# Tuning a helical minibinder against 6-carboxy-5,6,7,8-tetrahydropterin synthase

The starting design is a 70-residue minibinder that lays its second and third helices against 6-carboxy-5,6,7,8-tetrahydropterin synthase from Candidatus Hadarchaeia.

Target sequence: MLIEFTKGLGFSASHFIIGHKKCEHLHGHNWRVGVTVEGEPDERGLVVDFFDLESFLKSLCDSYDHRLLLPENNSSLKRLLEGESTRISVHGREFEFPSEDVVWLPVVNTTVEEFARVIADEMLRNLLPYPNVRRITVWVEESPGQSATEKRQVKA

Starting binder: QTIAEYLRKLLKLAERVLKLLKKMKGPIAKYEKKLANNYAKYAKKVKDQDRLKMMIKYLKEMKKKVKKAQ

Folding the sequences together gives this model.
């Protein structure tokens, strides 16, 4: 059984792509997110309660919303100061932000491909307790027609 | 270790993590609270040792992250 949750959930976030001429300038998108869950219905006829699925995805999106997303694993990014402010350097350019405005992602670059992987991993974390879930597919859209899809298998 | 032993470890860890998260504000803390509460709520229905181990792994990672933020 395949269920889809593609209600207009997403987040407004800024980023840059390190080592990319145009996209290394600070900018942002209204990112959109959807999830598909494959599994067997339980004794109540549910694969996953849609309220639970919406709640997980919305809470995750809210954690990125109105934030600057930074790549924790980028080798060119230097963390110069971390406290009330976050100061960084990348290829000779320095930035400073209030630390509460920054979200670090475990990615090498803040690309739509890496966001799809991170969000898929987070949805897997949320869905591990559901024994009837076998596969999770996450879709992330940077802008209309520019998206990435990532799949996760839940081991039997 | 048995499924029952993993379940006991998971529930104890979730309780400790939730205690730490109770002191925190913001949308990241809200998200992590929701995940940890969900683990505690549904863990008894998980009959797969590997899933319980992964849930414990994620709770340990969450605890480390929360302590780092304090």
């Amino acid at each position: 059984m395949l269920i889809e949750f593609t209600k207009g959930l997403g987040f407004s976030a800024s980023h840059f792509i390190i080592g990319h001429k145009k996209c290394e300038h600070l900018h942002g998108h209204n990112w959109r997110v959807g999830v598909t869950v494959e599994g067997e219905p339980d004794e109540r006829g549910l694969v996953v309660d849609f309220f639970d699925l919406e709640s997980f995805l919305k809470s995750l999106c809210d954690s990125y919303d109105h934030r600057l997303l930074l790549p924790e694993n980028n080798s060119s990014l230097k963390r110069l100061l971390e406290g009330e402010s976050t100061r960084i350097s990348v290829h000779g350019r320095e930035f400073e932000f209030p630390s509460e405005d920054v979200v670090w992602l475990p990615v090498v670059n803040t690309t739509v491909e890496e966001f799809a992987r991170v969000i898929a991993d987070e949805m897997l974390r949320n869905l591990l307790p559901y024994p009837n879930v076998r596969r999770i597919t996450v879709w992330v859209e940077e802008s209309p027609g520019q998206s990435a899809t990532e799949k996760r298998q839940v081991k039997a | 270790q048995t499924i029952a032993e993993y379940l006991r470890k998971l529930l104890k860890l979730a309780e400790r993590v939730l205690k730490l998260l109770k002191k925190m504000k913001g949308p990241i803390a809200k998200y992590e609270k929701k995940l940890a509460n969900n683990y505690a709520k549904y863990a008894k229905k998980v009959k797969d040792q590997d899933r319980l181990k992964m849930m414990i792994k994620y709770l340990k990672e969450m605890k480390k992250k929360v302590k780092k933020a304090q």

On binder helix 2, Y31 reaches between the target's helical segments around S59 and E122, while K34 and N38 rest on target F56. Binder Y39, V46, M55 and Y58 gather around the target stretch from R125 to P129, and binder R51 hydrogen-bonds to the backbone where that stretch runs into a loop.

All structures and outcomes here are computed predictions, not measurements. Each variant is compared with the template, meaning the best design so far, and every change is in the binder.

## 1. Y31R and Y39V

Consider Y31R with Y39V. Y31 hydrogen-bonds to target E122 and N126, and Y39 lies against target R125 and P129, bonding to the R125 backbone. Predicted affinity is sharply lowered.

R31 finds target S63 but loses the tyrosine's hydrogen bonds, and V39 hardly reaches target P129. Neither seems to replace a broad ring with a polar tip, though their effects can't be separated. The starting design remains the template.

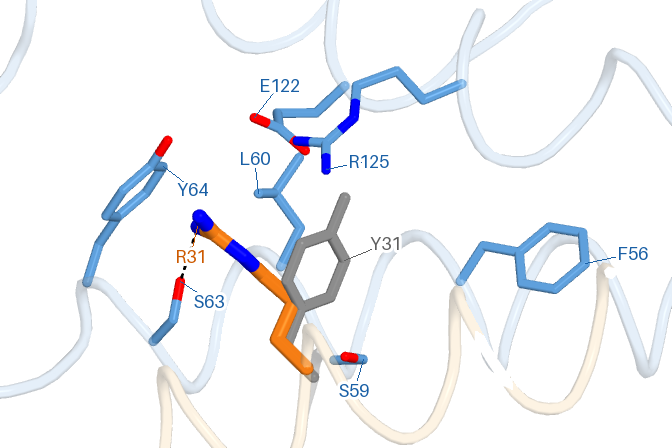
Y31R among target S59, L60, S63 and E122, with the old side chain gray, the new one orange and target residues blue. Only one of the repeated predictions is pictured each time, with dashes for its possible hydrogen bonds; some don't hold up in repeat predictions, and the text doesn't count them.

## 2. Y42I and D48Y

Y42 on helix 2 grazes target D52, P129 and Y130, while loop residue D48 brushes target K155 and A156. The computed verdict on Y42I with D48Y is much worse binding.

This variant can't be placed reliably on the target, so there are no contacts to explain the loss. Both changes are dropped.

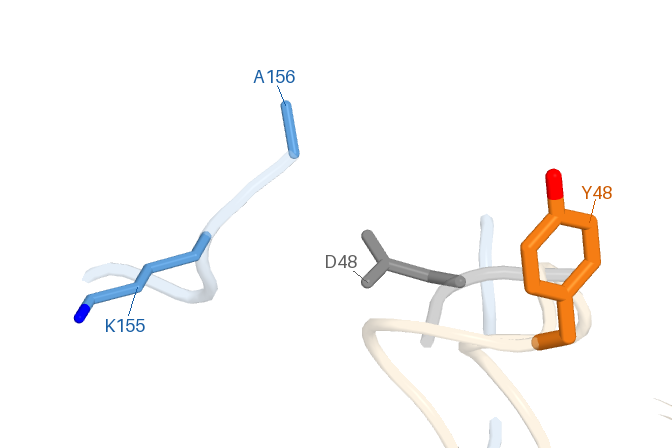
D48Y near target K155 and A156, with the variant laid onto the earlier design's pose.

## 3. N38Y

N38 sits midway along helix 2, against target F56. For the N38Y variant, binding is predicted to deteriorate.

The tyrosine keeps that contact, reaches target P129 and Y130, and hydrogen-bonds to Y130. Those gains don't explain the result, although the larger ring may be awkward to accommodate. N38 stays.

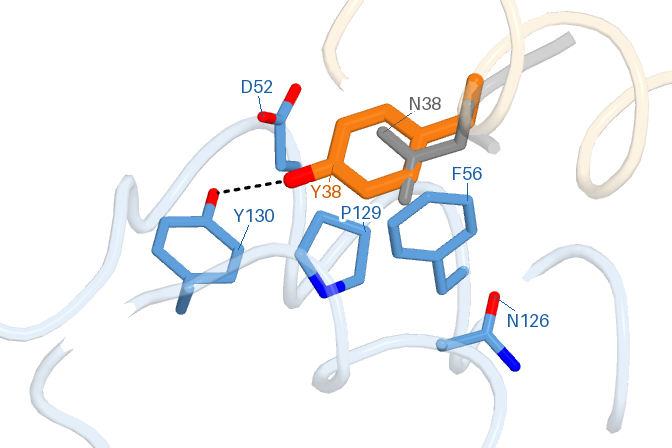
N38Y beside target F56, N126, P129 and Y130.

## 4. E5G, I28Q and Q49K

I28, early in helix 2, skims target S63 and V103. E5 on helix 1 and Q49 on helix 3 have no lasting contact. Together, E5G, I28Q and Q49K make the modelled interaction stronger.

Q28 hydrogen-bonds to the backbone of target S63, which an isoleucine side chain cannot do. G5 and K49 remain off the interface, so the amide is a plausible cause, though it isn't isolated. All three enter the template.

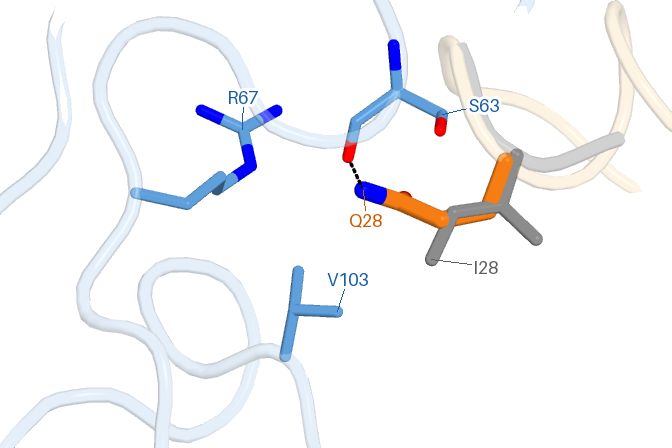
I28Q beside target S63, R67 and V103.

## 5. K34L and M55W

K34 hydrogen-bonds to target S55 and lies along F56 and S59, while binder M55 on helix 3 covers target L128 and P129. With K34L and M55W, predicted affinity falls steeply.

L34 loses the hydrogen bond and the target S59 contact. W55 keeps methionine's partners, but binder V46 leaves target P129 and binder E32 loses its salt bridge to target R125. Lost polarity, added bulk or both could be responsible. Neither change is kept.

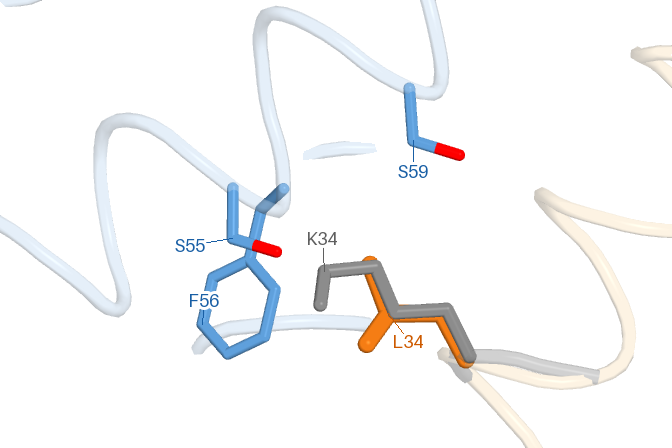
K34L against target S55, F56 and S59.

## 6. P27D and K34H

Consider P27D with K34H. P27 lightly touches target D62, S63 and R67, and K34 bonds to target S55. Computed affinity is lowered.

D27 gains a salt bridge to target R67 and H34 preserves the bond to target S55, so the contacts offer little explanation. Proline may help shape the start of helix 2. The template is unchanged.

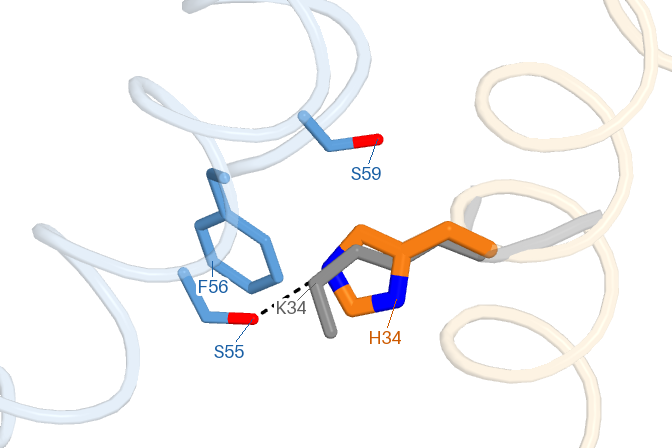
K34H against target S55, F56 and S59.

## 7. M55W

M55W now comes alone, replacing the methionine over target L128 and P129. The predicted verdict is greatly worsened binding.

W55 touches the same residues, but its neighbours rearrange. Binder Y42 and M54 gain contacts, while V46 leaves target P129, E32 loses target R125, and R51 loses its bond to the target Y130 backbone. The rigid indole probably crowds a spot that suits flexible methionine, which could also account for variant 5. M55 stays.

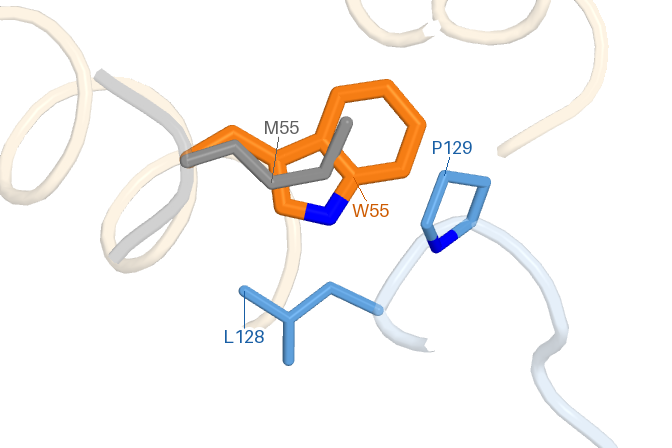
M55W over target L128 and P129.

## 8. V46I and R51I

Loop residue V46 touches target P129, and R51 bonds to the backbone of target L128, Y130, V133 and K155. With V46I and R51I, binding is expected to persist about unchanged.

I46 still meets target P129, and both I51 and binder M54 lean on target L128. Hydrophobic contact may offset the lost hydrogen bonds, so the arginine looks replaceable in this pairing. Neither change is adopted.

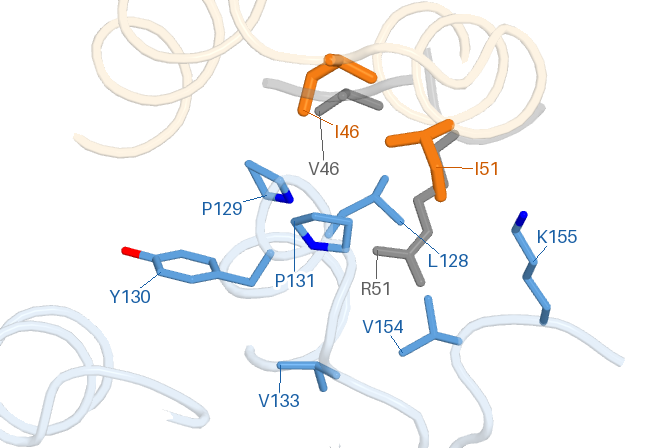
R51I and V46I around target L128, P129, Y130, V133 and K155.

## 9. V66A

V66, late in helix 3, has no persistent target contact. V66A makes the modelled interaction neither stronger nor weaker.

A66 is also off the interface, which probably explains the tolerance. Target R125 swaps its salt-bridge partner from binder E32 to E61. The template keeps V66.

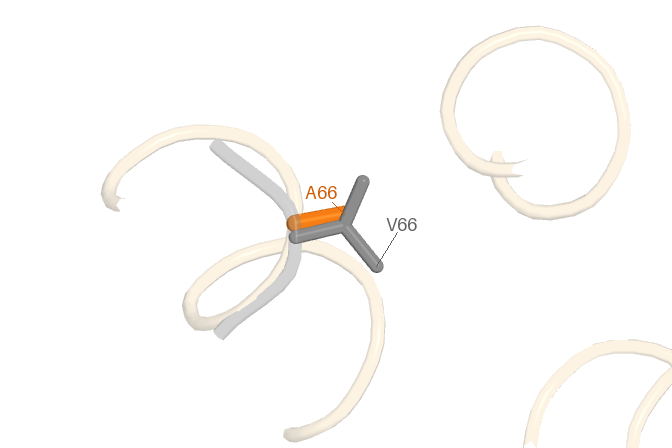
V66A, with no target residue close enough to be drawn.

## 10. P27Q, Y31I and R51Y

P27 grazes the target near S63, Y31 bonds to target E122 and N126, and R51 holds the target loop's backbone. For the P27Q, Y31I and R51Y variant, predicted affinity falls a long way.

The binder shifts position. Q27 has no stable partner, I31 moves onto target F56, and Y51 keeps a backbone bond only to target L128. Losing Y31 may unseat helix 2, which would fit variant 1, but neither variant isolates it. The template stands.

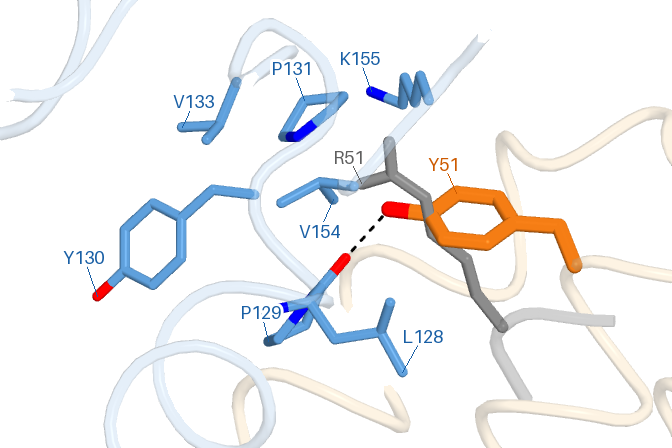
R51Y beside target L128, Y130, V133 and K155.

## 11. K34E and K65A

Consider K34E with K65A. K34 lies across target S55, F56 and S59, and K65 on helix 3 sits near the like charge of target R125. Predicted affinity is neither raised nor lowered appreciably.

E34 hydrogen-bonds to target S59, while binder N38 loses its contacts with target F56 and N126. Removing the repulsion at position 65 may balance the lost packing. Both lysines stay.

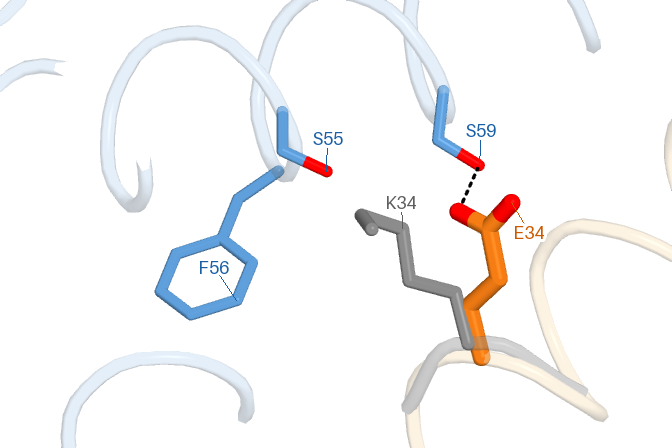
K34E beside target S55, F56 and S59.

## 12. E32K

E32 on helix 2 forms a salt bridge with target R125. The computed verdict on E32K is steady binding.

K32 has no lasting target contact, and binder Q28 gains a hydrogen bond to target S63. The salt bridge seems to contribute little, as is common for ion pairs exposed to water. The change isn't carried forward.

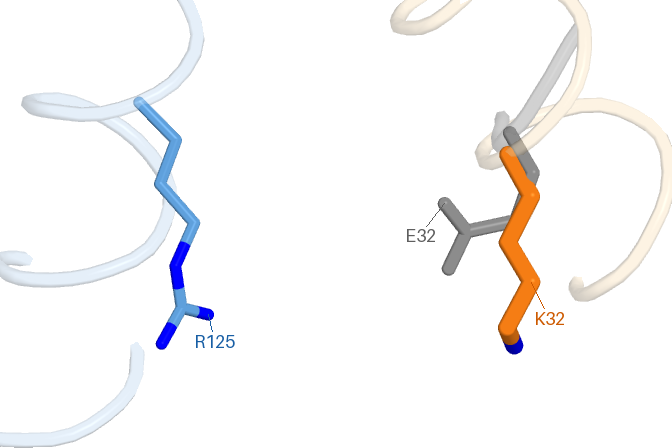
E32K near target R125.

## 13. K30R

K30 on helix 2 only brushes target S59. For the K30R variant, predicted binding remains essentially unchanged.

R30 makes the same glancing contact, as one might expect when charge is conserved at the rim. The template keeps K30.

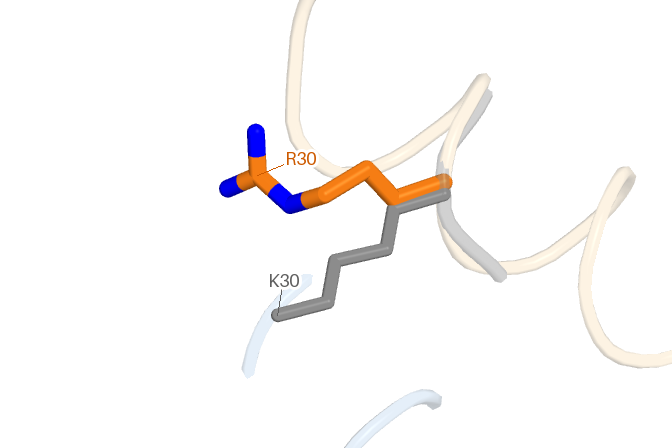
K30R, with no target residue near enough to be drawn.

## 14. D48S and Y58T

D48 skims target A156, and Y58 on helix 3 rests on target R125 and L128. D48S with Y58T makes the predicted interaction stronger.

S48 stays peripheral, and T58 touches only target R125. Binder M54 now reaches target L128, R51 meets target V154, and E61 replaces E32 opposite target R125, although binder L35 and N38 lose contacts. The smaller residue at 58 may let helix 3 settle better, but D48S could contribute. Both join the template.

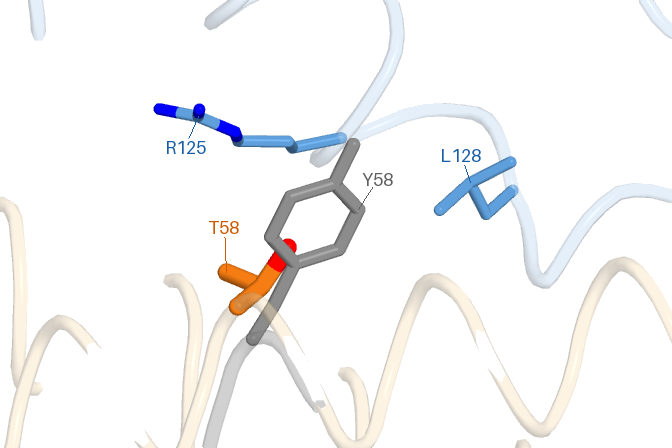
Y58T beside target R125 and L128.

## 15. Q28I and T58Y

Q28 bonds to the target S63 backbone and touches V103, while T58 meets target R125. With Q28I and T58Y restoring the starting residues, computed affinity falls.

I28 loses the hydrogen bond. Y58 regains target L128, while the contacts just gained by binder R51, M54 and E61 disappear. This fits the readings of variants 4 and 14 without separating the two positions. Q28 and T58 stay.

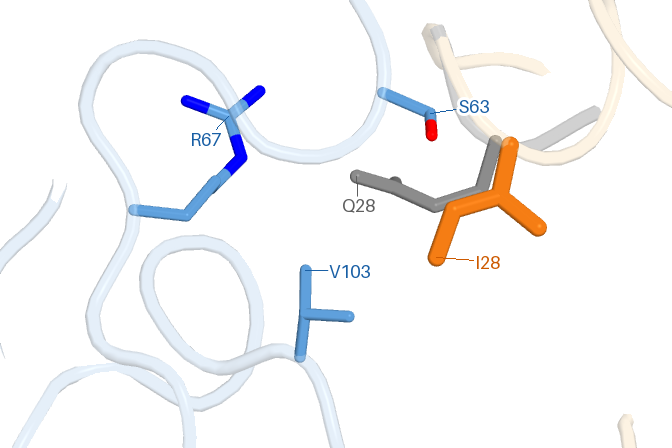
Q28I beside target S63, R67 and V103.

## 16. Y42N

Consider Y42N, which replaces a ring that only grazes target P129 and Y130. Predicted affinity is raised.

N42 sits against target P129. Binder L35 also recovers its contact with target R125, and N38 its bond to the target N126 backbone. The shorter side chain probably lets helix 2 seat more snugly. This single change earns the credit and enters the template.

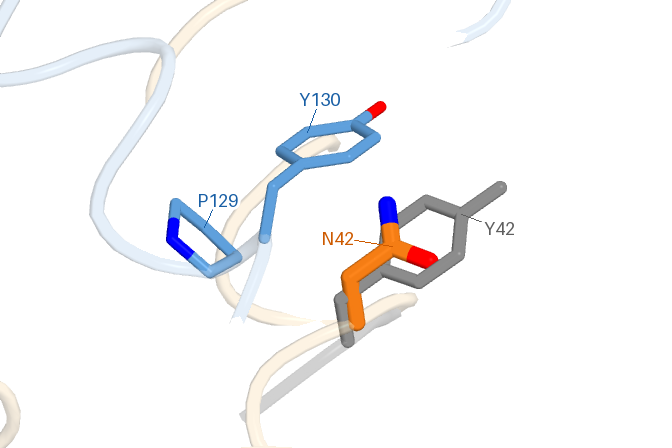
Y42N beside target P129 and Y130.

## 17. Q28D

Q28 hydrogen-bonds to the backbone of target S63 and leans on target V103. The modelled verdict on Q28D is worsened binding.

D28 scarcely reaches target S63. Aspartate is shorter and lacks the amide's hydrogen-bond donor, so it likely shares isoleucine's inability to make this bond. Q28 stays.

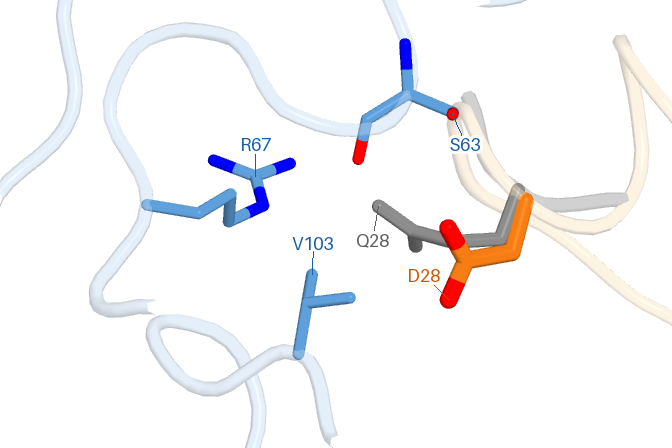
Q28D near target S63, R67 and V103.

## 18. R51V and M55R

R51 bonds along the target loop's backbone and touches target P131 and V154, while M55 covers target L128 and P129. With R51V and M55R, binding is predicted to deteriorate severely.

V51 touches only target L128, and R55 only target P129. Binder L35, N38 and Y39 lose contacts too. A charge on this nonpolar patch, combined with the lost backbone bonds, is a plausible cause. Neither change is kept.

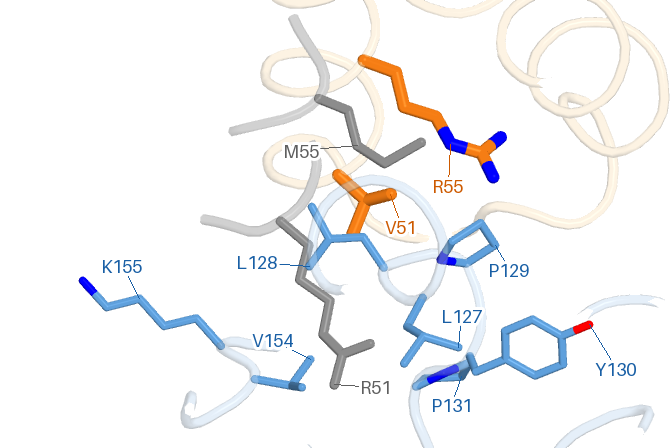
R51V and M55R around target L128, P129, P131 and V154.

## The best design and what this target wants

Variant 16 is the best overall, carrying E5G, I28Q, Y42N, D48S, Q49K and Y58T. Its predicted binding is far better than the starting design's, and its interface is modelled with confidence.

Final binder: QTIAGYLRKLLKLAERVLKLLKKMKGPQAKYEKKLANNYAKNAKKVKSKDRLKMMIKTLKEMKKKVKKAQ

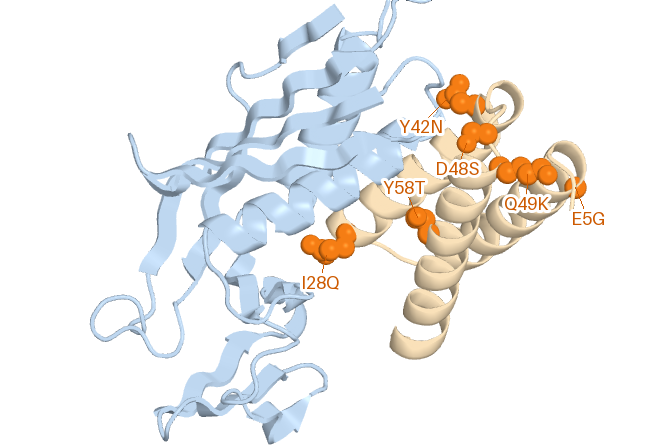
The whole final complex, with the target pale blue, the binder pale orange and side chains that differ from the start as orange spheres.

Along binder helix 2, the predictions favor side chains that combine packing with hydrogen bonding: glutamine at 28 for the target S63 backbone, tyrosine at 31 for target E122 and N126, and tyrosine at 39 for target R125 and P129. The evidence for both tyrosines comes from combined changes. Compact asparagines do better than tyrosines at 38 and 42, and lysine at 34 fits, though glutamate is tolerated alongside K65A.

Around target L128 and P129, the predictions favor moderately sized nonpolar residues, here binder V46, M54 and M55, with a small threonine at 58 as tested with D48S. Binder R51 suits the target loop's backbone, although isoleucine does about as well when paired with V46I. Binder positions 30, 32 and 66 tolerate the changes tried.

The predictions argue against tryptophan at 55, tyrosine at 38 and aspartate at 28, and against combinations that remove Y31, pair R51V with M55R, or pair Y42I with D48Y. On this surface, they favor a side chain that lets its neighbours settle over one that simply touches more of the target.